Target, a DUF6314 domain-containing protein from Salinicola: MNGQPYEIEKLTAIIRLETLLPNLSRFAFSAQSGQASAVGWNGRGEGRIEVTRENHSVRFFESGIFTLDGQTRNAPMRNVYRWDIHPDRIALSHERRGADAAVSLFDLIVENDDTLVSAEVHQCAADAYSARLTLMDDGIDLAWRIVGPRKDERILYHYRTR

Starting design, an 89-residue minibinder: MSRRSRRERQREQDEEGIREFLPALVDYLAENNVAVDFVHVLQALNDIFDADPALGRRYIRRLRRAQREGPEALTEVFEDFLELVEASQ

Predicted structure:
């Protein structure tokens, strides 16, 4: 009874994610603040992704619009996220000021065939980051949460091939 | 007036200022077609208040003054704010 199903599951899920990431082309997200936020923001956004790959790093160049709840205007947005693919985990970083100034968000490890989760709560200054990624045939859902002294923010991204 | 009451009142004032600032910032971004990293930028004022409340309060006061003065003053406040945010971590 030692077939190593956990090892096979890890390899399959990470390989699937590595194969899928370059094919994602669109995103939509929702953001909600919890009661712990001093003042948060609720809103939604959508847009397109240009994906580049260099070795085992995949970059999402996101551009689109976002809208706060209660407002009618759409504001333009852009983000750059870097996915670093390792044999046993995927590290996600936020490239706010280019590649040399990336901010680490969390490492994702395989939980099961279709799910990766943050390995442990990632502490960035006073904030704690956690995440859950769900794999689908045509995309991924990435739910992440930021908890800090004035924050309880939940962001749910839907990334799709179309 | 107790210290708890004064501290509680200050916290409420800070939160009211942030609630005022965030929609005004988003209106500015929309009106001027300025694309930003929304996760970083929309949280930035809270981050400023966590690290340096006096700076946070100065931005709130500057916003309120600029709203009375007009769009050129608003632009100056938000350009300065975004420059600060972009220069930070």
């Amino acid at each position: 009874m030692n077939g190593q199903p956990y090892e096979i599951e890890k390899l399959t899920a990470i390989i699937r994610l590595e194969t899928l990431l370059p094919n994602l082309s669109r995103f939509a997200f929702s953001a909600q603040s919890g009661q712990a936020s001093a003042v948060g923001w609720n809103g939604r956004g959508e847009g397109r992704i240009e994906v580049t790959r260099e070795n085992h790093s995949v970059r999402f160049f996101e551009s689109g619009i976002f809208t706060l709840d209660g407002q009618t205007r759409n504001a333009p947005m852009r983000n750059v996220y870097r996915w670093d693919i390792h044999p046993d985990r995927i590290a996600l970083s936020h490239e706010r000021r280019g590649a040399d100034a990336a901010v680490s968000l969390f490492d994702l490890i395989v939980e099961n065939d279709d799910t990766l989760v943050s390995a442990e709560v990632h502490q960035c200054a006073a904030d704690a980051y956690s995440a859950r990624l769900t794999l689908m045939d045509d995309g991924i859902d990435l739910a992440w949460r930021i908890v800090g002294p004035r924050k309880d923010e939940r962001i749910l991204y839907h990334y799709r091939t179309r | 007036m107790s210290r708890r009451s004064r501290r509680e009142r200050q916290r409420e004032q800070d939160e009211e200022g942030i609630r005022e600032f965030l929609p005004a910032l988003v209106d500015y971004l929309a009106e001027n077609n300025v694309a930003v990293d929304f996760v970083h930028v929309l949280q930035a004022l809270n981050d400023i208040f966590d690290a340096d409340p006096a700076l946070g309060r100065r931005y709130i006061r500057r916003l309120r003054r600029a709203q009375r003065e007009g769009p050129e003053a608003l632009t100056e406040v938000f350009e300065d704010f975004l420059e600060l945010v972009e220069a930070s971590q």

The site comprised target strands bearing the hydrophobic residues F29, W41, F66, L68, M77, I146 and I155, and loops containing A38 to G40, R96 and R150. The binder met it with helix 1, helix 2 and the loop between them. All structures and binding outcomes described here came from computation rather than experiment.

## Trial 1: F38->I

With F38->I, in helix 2, the modelled complex seemed more tightly bound than the starting one. Isoleucine kept the packing against target F29, F66 and M77 but gave up target W41, which the binder's V39 now reached, along with F29. The smaller, branched side chain may have let its neighbour settle into this hydrophobic patch. This variant became the working design.

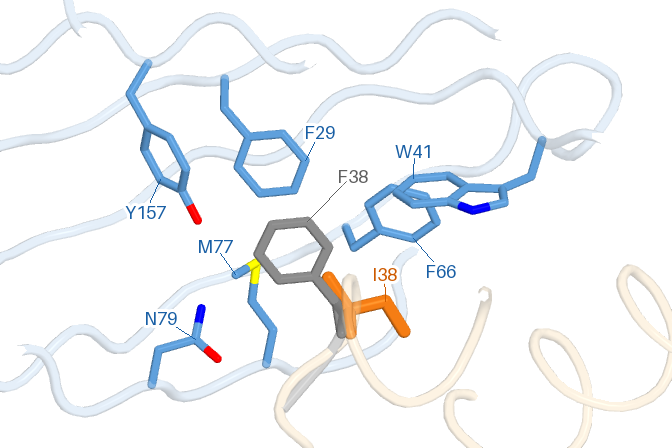
F38->I near target F29, W41, F66 and M77, with the old side chain gray, the new one orange and target residues blue. These views use one predicted model apiece and draw its polar contacts as dashes; the description keeps to bonds found in a majority of the models.

## Trial 2: L42->Y + D47->M

Introducing L42->Y + D47->M into helix 2 produced a large decline in predicted binding. Tyrosine stayed against target W41 and hydrogen-bonded to E153, but lost leucine's contact with target F66. Methionine gave up aspartate's salt bridge to target K151 and found no lasting partner. Either a bulky, polar ring at a hydrophobic position or the missing charge pair could have been responsible. Neither substitution was kept.

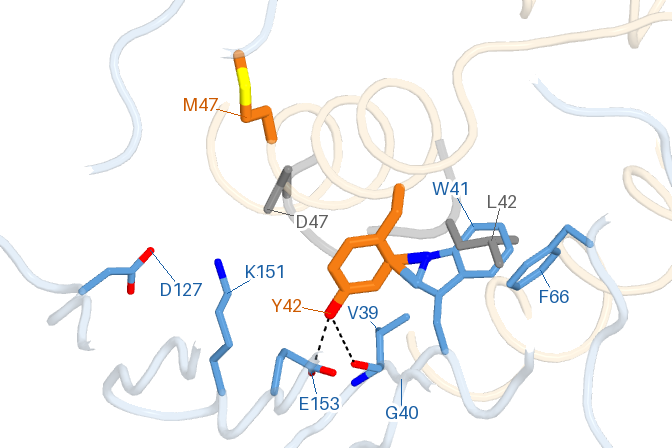
L42->Y + D47->M near target W41, F66, K151 and E153.

## Trial 3: L22->R

Within helix 1, L22->R did not appreciably alter the binder's predicted affinity. Leucine had only grazed target G40, W41 and L68, whereas arginine lay against W41 and hydrogen-bonded to the backbone of target V39 and G40. The cost of drawing a charged group out of water may have offset those bonds. The working design was unchanged.

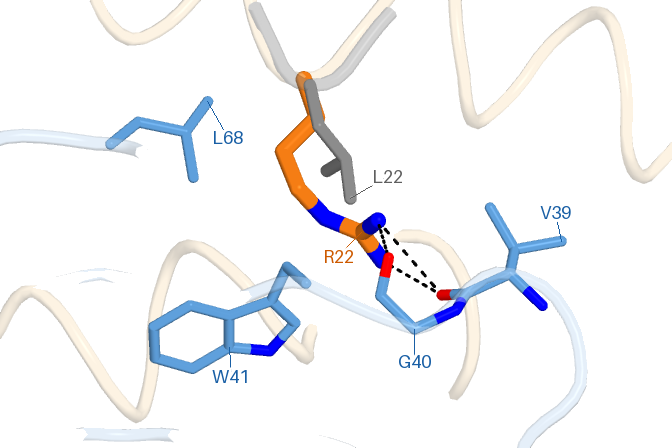
L22->R beside target V39, G40, W41 and L68.

## Trial 4: E15->F

Compared with the working design, the binder carrying E15->F in helix 1 showed a loss of predicted affinity. Glutamate had rested on target A38 and V39, while phenylalanine reached only A38. The binder's V39 and L42 also lost target W41 and F66, respectively, suggesting that accommodating the ring disturbed packing elsewhere. Glutamate was retained.

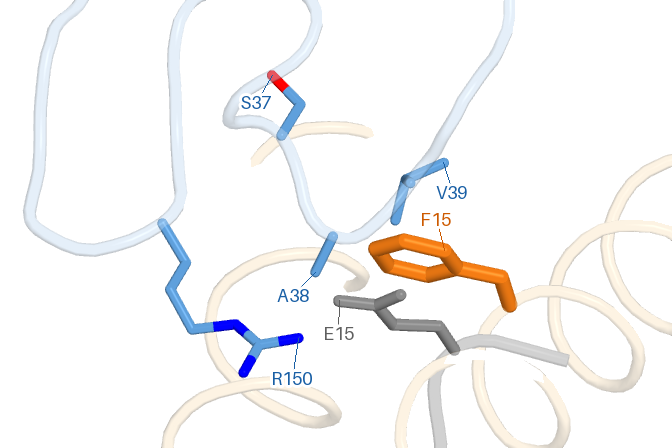
E15->F near target A38, V39 and R150.

## Trial 5: E15->K + D47->T

With E15->K + D47->T, the modelled complex seemed more loosely bound. Lysine only brushed target A38. Threonine removed a like-charge approach to target D127, but replaced the salt bridge to target K151 with a hydrogen bond. The binder's P23 and D27 also lost their hydrogen bonds to target Q71. This trial alone could not separate the two substitutions, and both were dropped.

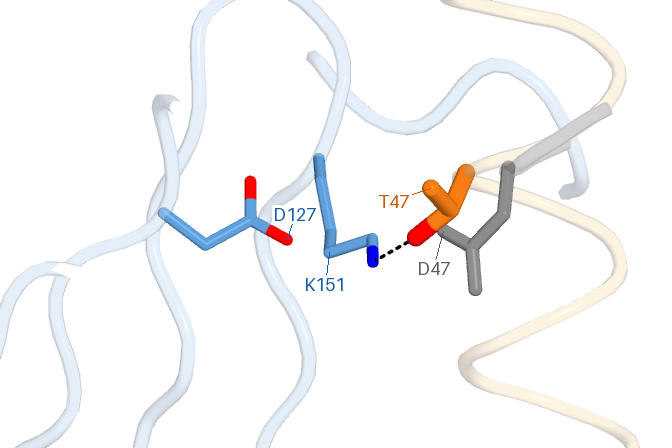
D47->T with target D127 and K151.

## Trial 6: D50->L

Introducing D50->L into helix 2 improved predicted binding. Aspartate had contacted target P149 and formed a salt bridge with R150; leucine instead leaned on target A38. Meanwhile, the binder's E15 paired with target R150, and its R19 hydrogen-bonded to the A38 backbone. Salt bridges do not always repay the cost of shedding water, so a nonpolar residue may have sat more easily beside these loops. The substitution was carried forward.

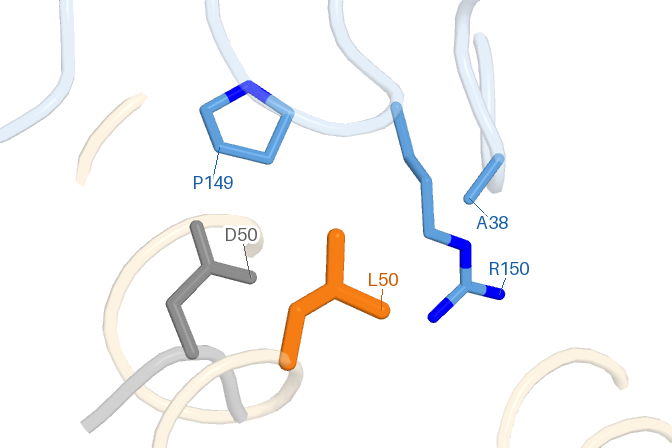
D50->L near target A38, P149 and R150.

## Trial 7: I18->L + V36->T

The I18->L + V36->T pair left the binder's predicted affinity about the same. In helix 1, leucine touched target V39 as isoleucine had. In the loop, threonine preserved the main-chain hydrogen bond to target R78, which involves no side-chain atoms. Both substitutions roughly conserved size, and neither was adopted.

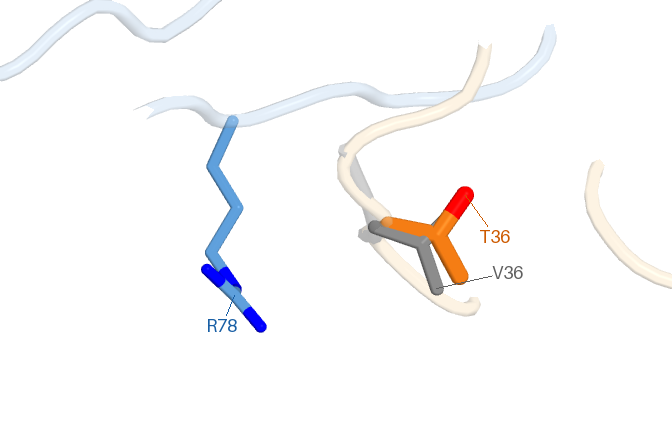
V36->T beside target R78.

## Trial 8: D37->G

Relative to the working design, the binder carrying D37->G in the loop showed essentially no change in predicted affinity. Glycine lost the packing against target N79 and R96 but kept the main-chain hydrogen bond to R78. The binder's H40 shifted from target R96 to Y81 and H94, possibly compensating. Aspartate stayed.

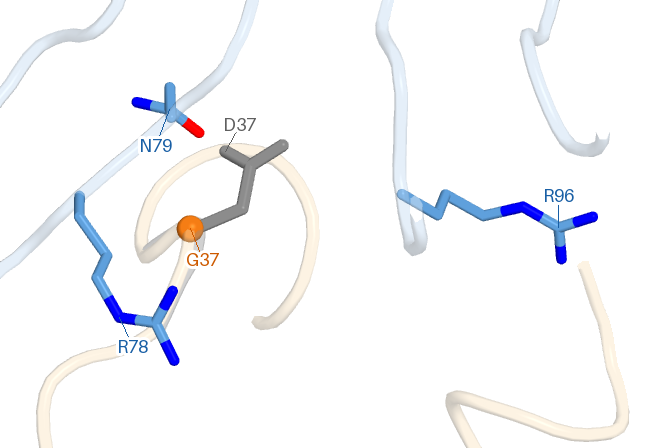
D37->G near target R78, N79 and R96.

## Trial 9: P23->A

With P23->A, in helix 1, the modelled complex seemed just as tightly bound. Alanine lost proline's contact with target L68, while the backbone still hydrogen-bonded to target Q71. The proline ring therefore appeared dispensable, although the working design kept it.

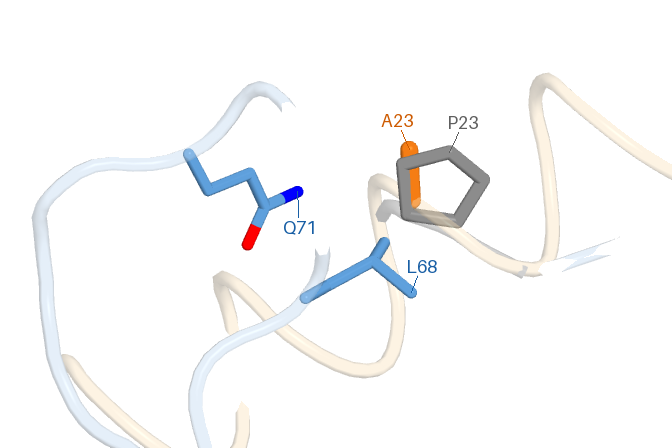
P23->A beside target L68 and Q71.

## Trial 10: L22->R + Q43->F

Introducing L22->R + Q43->F brought an improvement in predicted binding. Arginine maintained contact with target W41 and L68 and again hydrogen-bonded to the backbone of target V39 and G40. In helix 2, glutamine had only skimmed the target strands, whereas phenylalanine packed against their W41, I146, E153 and I155.

Because L22->R alone had been neutral in trial 3, covering this largely hydrophobic patch was the likelier source of the gain, although that earlier design lacked L50. Both substitutions entered the working design.

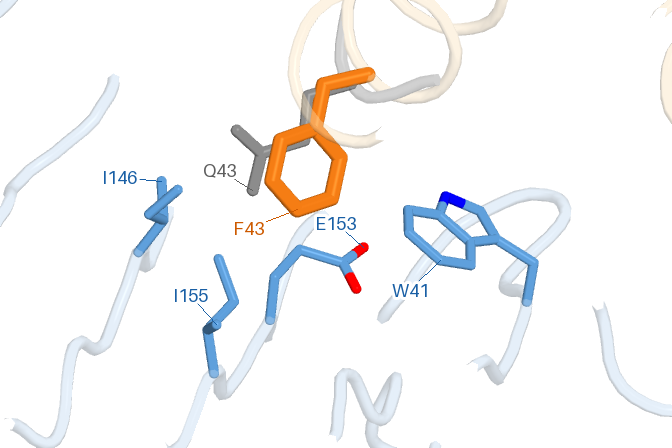
Q43->F with target W41, I146, E153 and I155.

## Trial 11: F43->L

At the same helix 2 position, F43->L did not noticeably alter predicted affinity. Leucine retained target W41 and E153 but no longer reached I146 or I155. A nonpolar side chain covering part of the patch was apparently sufficient, with no need for an aromatic ring. Phenylalanine remained in place.

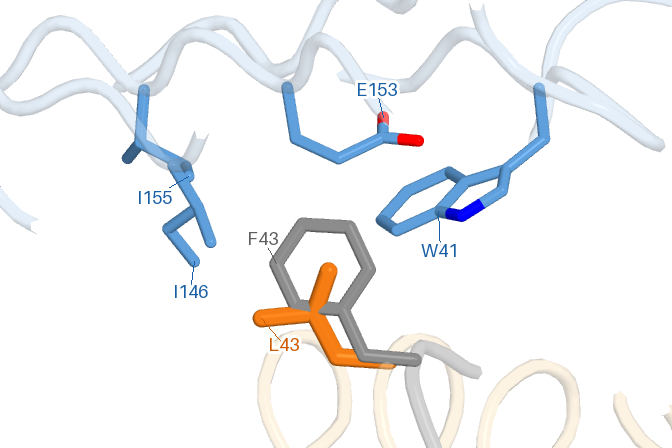
F43->L near target W41, I146, E153 and I155.

## Trial 12: L50->E

Against the working design, the binder carrying L50->E showed a loss of predicted affinity. Leucine had by now made only glancing contact with target A38, V39 and R150. Glutamate formed a salt bridge with R150, but the binder's F43 lost target I146 and I155, and its R19 lost target V39. Together with trial 6, this suggested that leucine helped more by replacing an acid than through its own packing. The substitution was rejected.

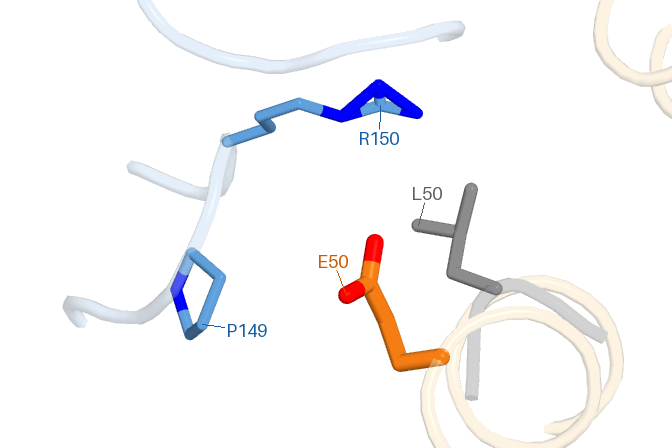
L50->E near target P149 and R150, with the old binder superimposed on the new pose.

## Trial 13: D37->L + F43->Y

With D37->L + F43->Y, the modelled complex seemed about as tightly bound as before. Leucine lay against target R78, N79 and R96, without aspartate's hydrogen bonds or its salt bridge to R96. Tyrosine covered the same target residues as phenylalanine. The result fitted the tolerance already seen at both positions, and neither substitution was kept.

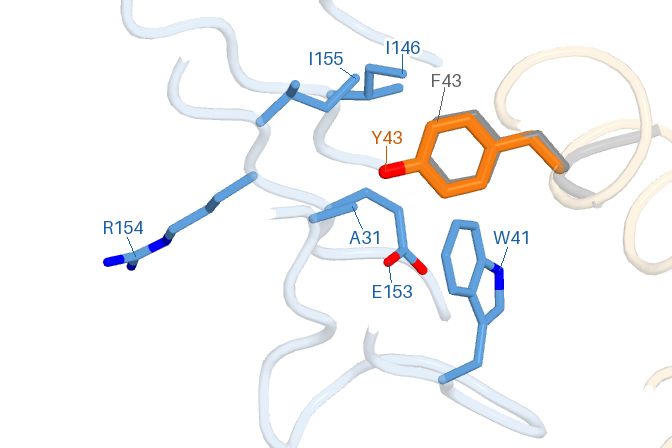
F43->Y beside target W41, I146, E153 and I155.

## Trial 14: V34->A

Introducing V34->A into the loop gave no real shift in predicted binding. Both valine and alanine made only marginal contact with target P76, so shortening the side chain probably removed little from the interface. The working design kept valine.

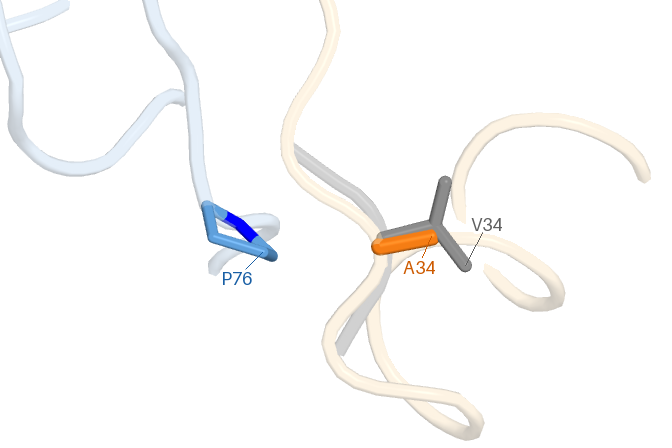
V34->A near target P76.

## Trial 15: E15->K

Within helix 1, E15->K left predicted affinity essentially unaltered and was not adopted. Lysine still touched target V39, but glutamate's salt bridge to target R150 disappeared, implying that it contributed little. This also pointed to D47->T as the likelier cause of the decline in trial 5, although the working design had changed in between.

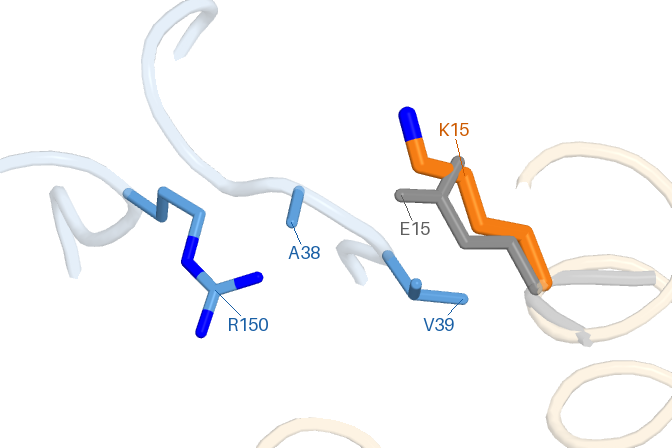
E15->K with target A38, V39 and R150.

## The best design

The working design from trial 10 was the best overall. It carried L22->R + F38->I + Q43->F + D50->L, and its predicted binding was far better than that of the starting design, with a confidently modelled interface.

Final sequence: MSRRSRRERQREQDEEGIREFRPALVDYLAENNVAVDIVHVLFALNDIFLADPALGRRYIRRLRRAQREGPEALTEVFEDFLELVEASQ

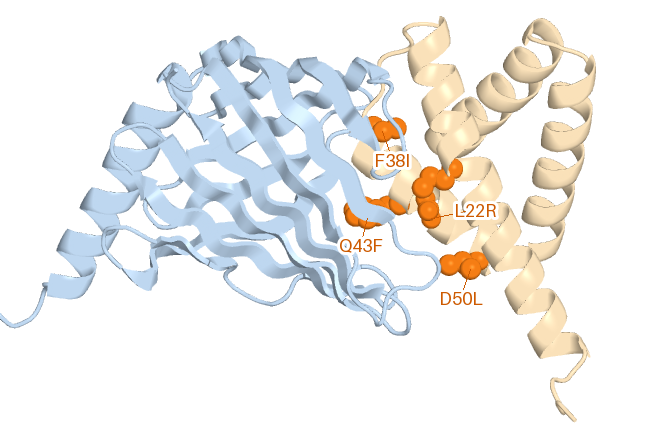
The final complex, with the target pale blue, the binder pale orange and side chains that differ from the start as orange spheres.

## What the predictions favored

The predictions favored a hydrophobic face on binder helix 2. This meant isoleucine rather than phenylalanine at 38, against target F66 and M77, supported by the binder's V39 and L42 around target W41. Binder position 43 suited a sizeable hydrophobic side chain, with phenylalanine, leucine and tyrosine performing similarly.

Around this face, helix 1 contacted target V39, L68 and Q71, and the binder's loop formed main-chain hydrogen bonds with target R78. Binder positions 18, 22, 23, 34, 36 and 37 tolerated the replacements tried.

The predictions disfavored an acid at binder position 50, despite its salt bridge, and phenylalanine at 15, where flexible glutamate or lysine served. Less certainly, they favored keeping the binder's L42 and the pairing of its D47 with target K151, since those positions were changed only in double substitutions.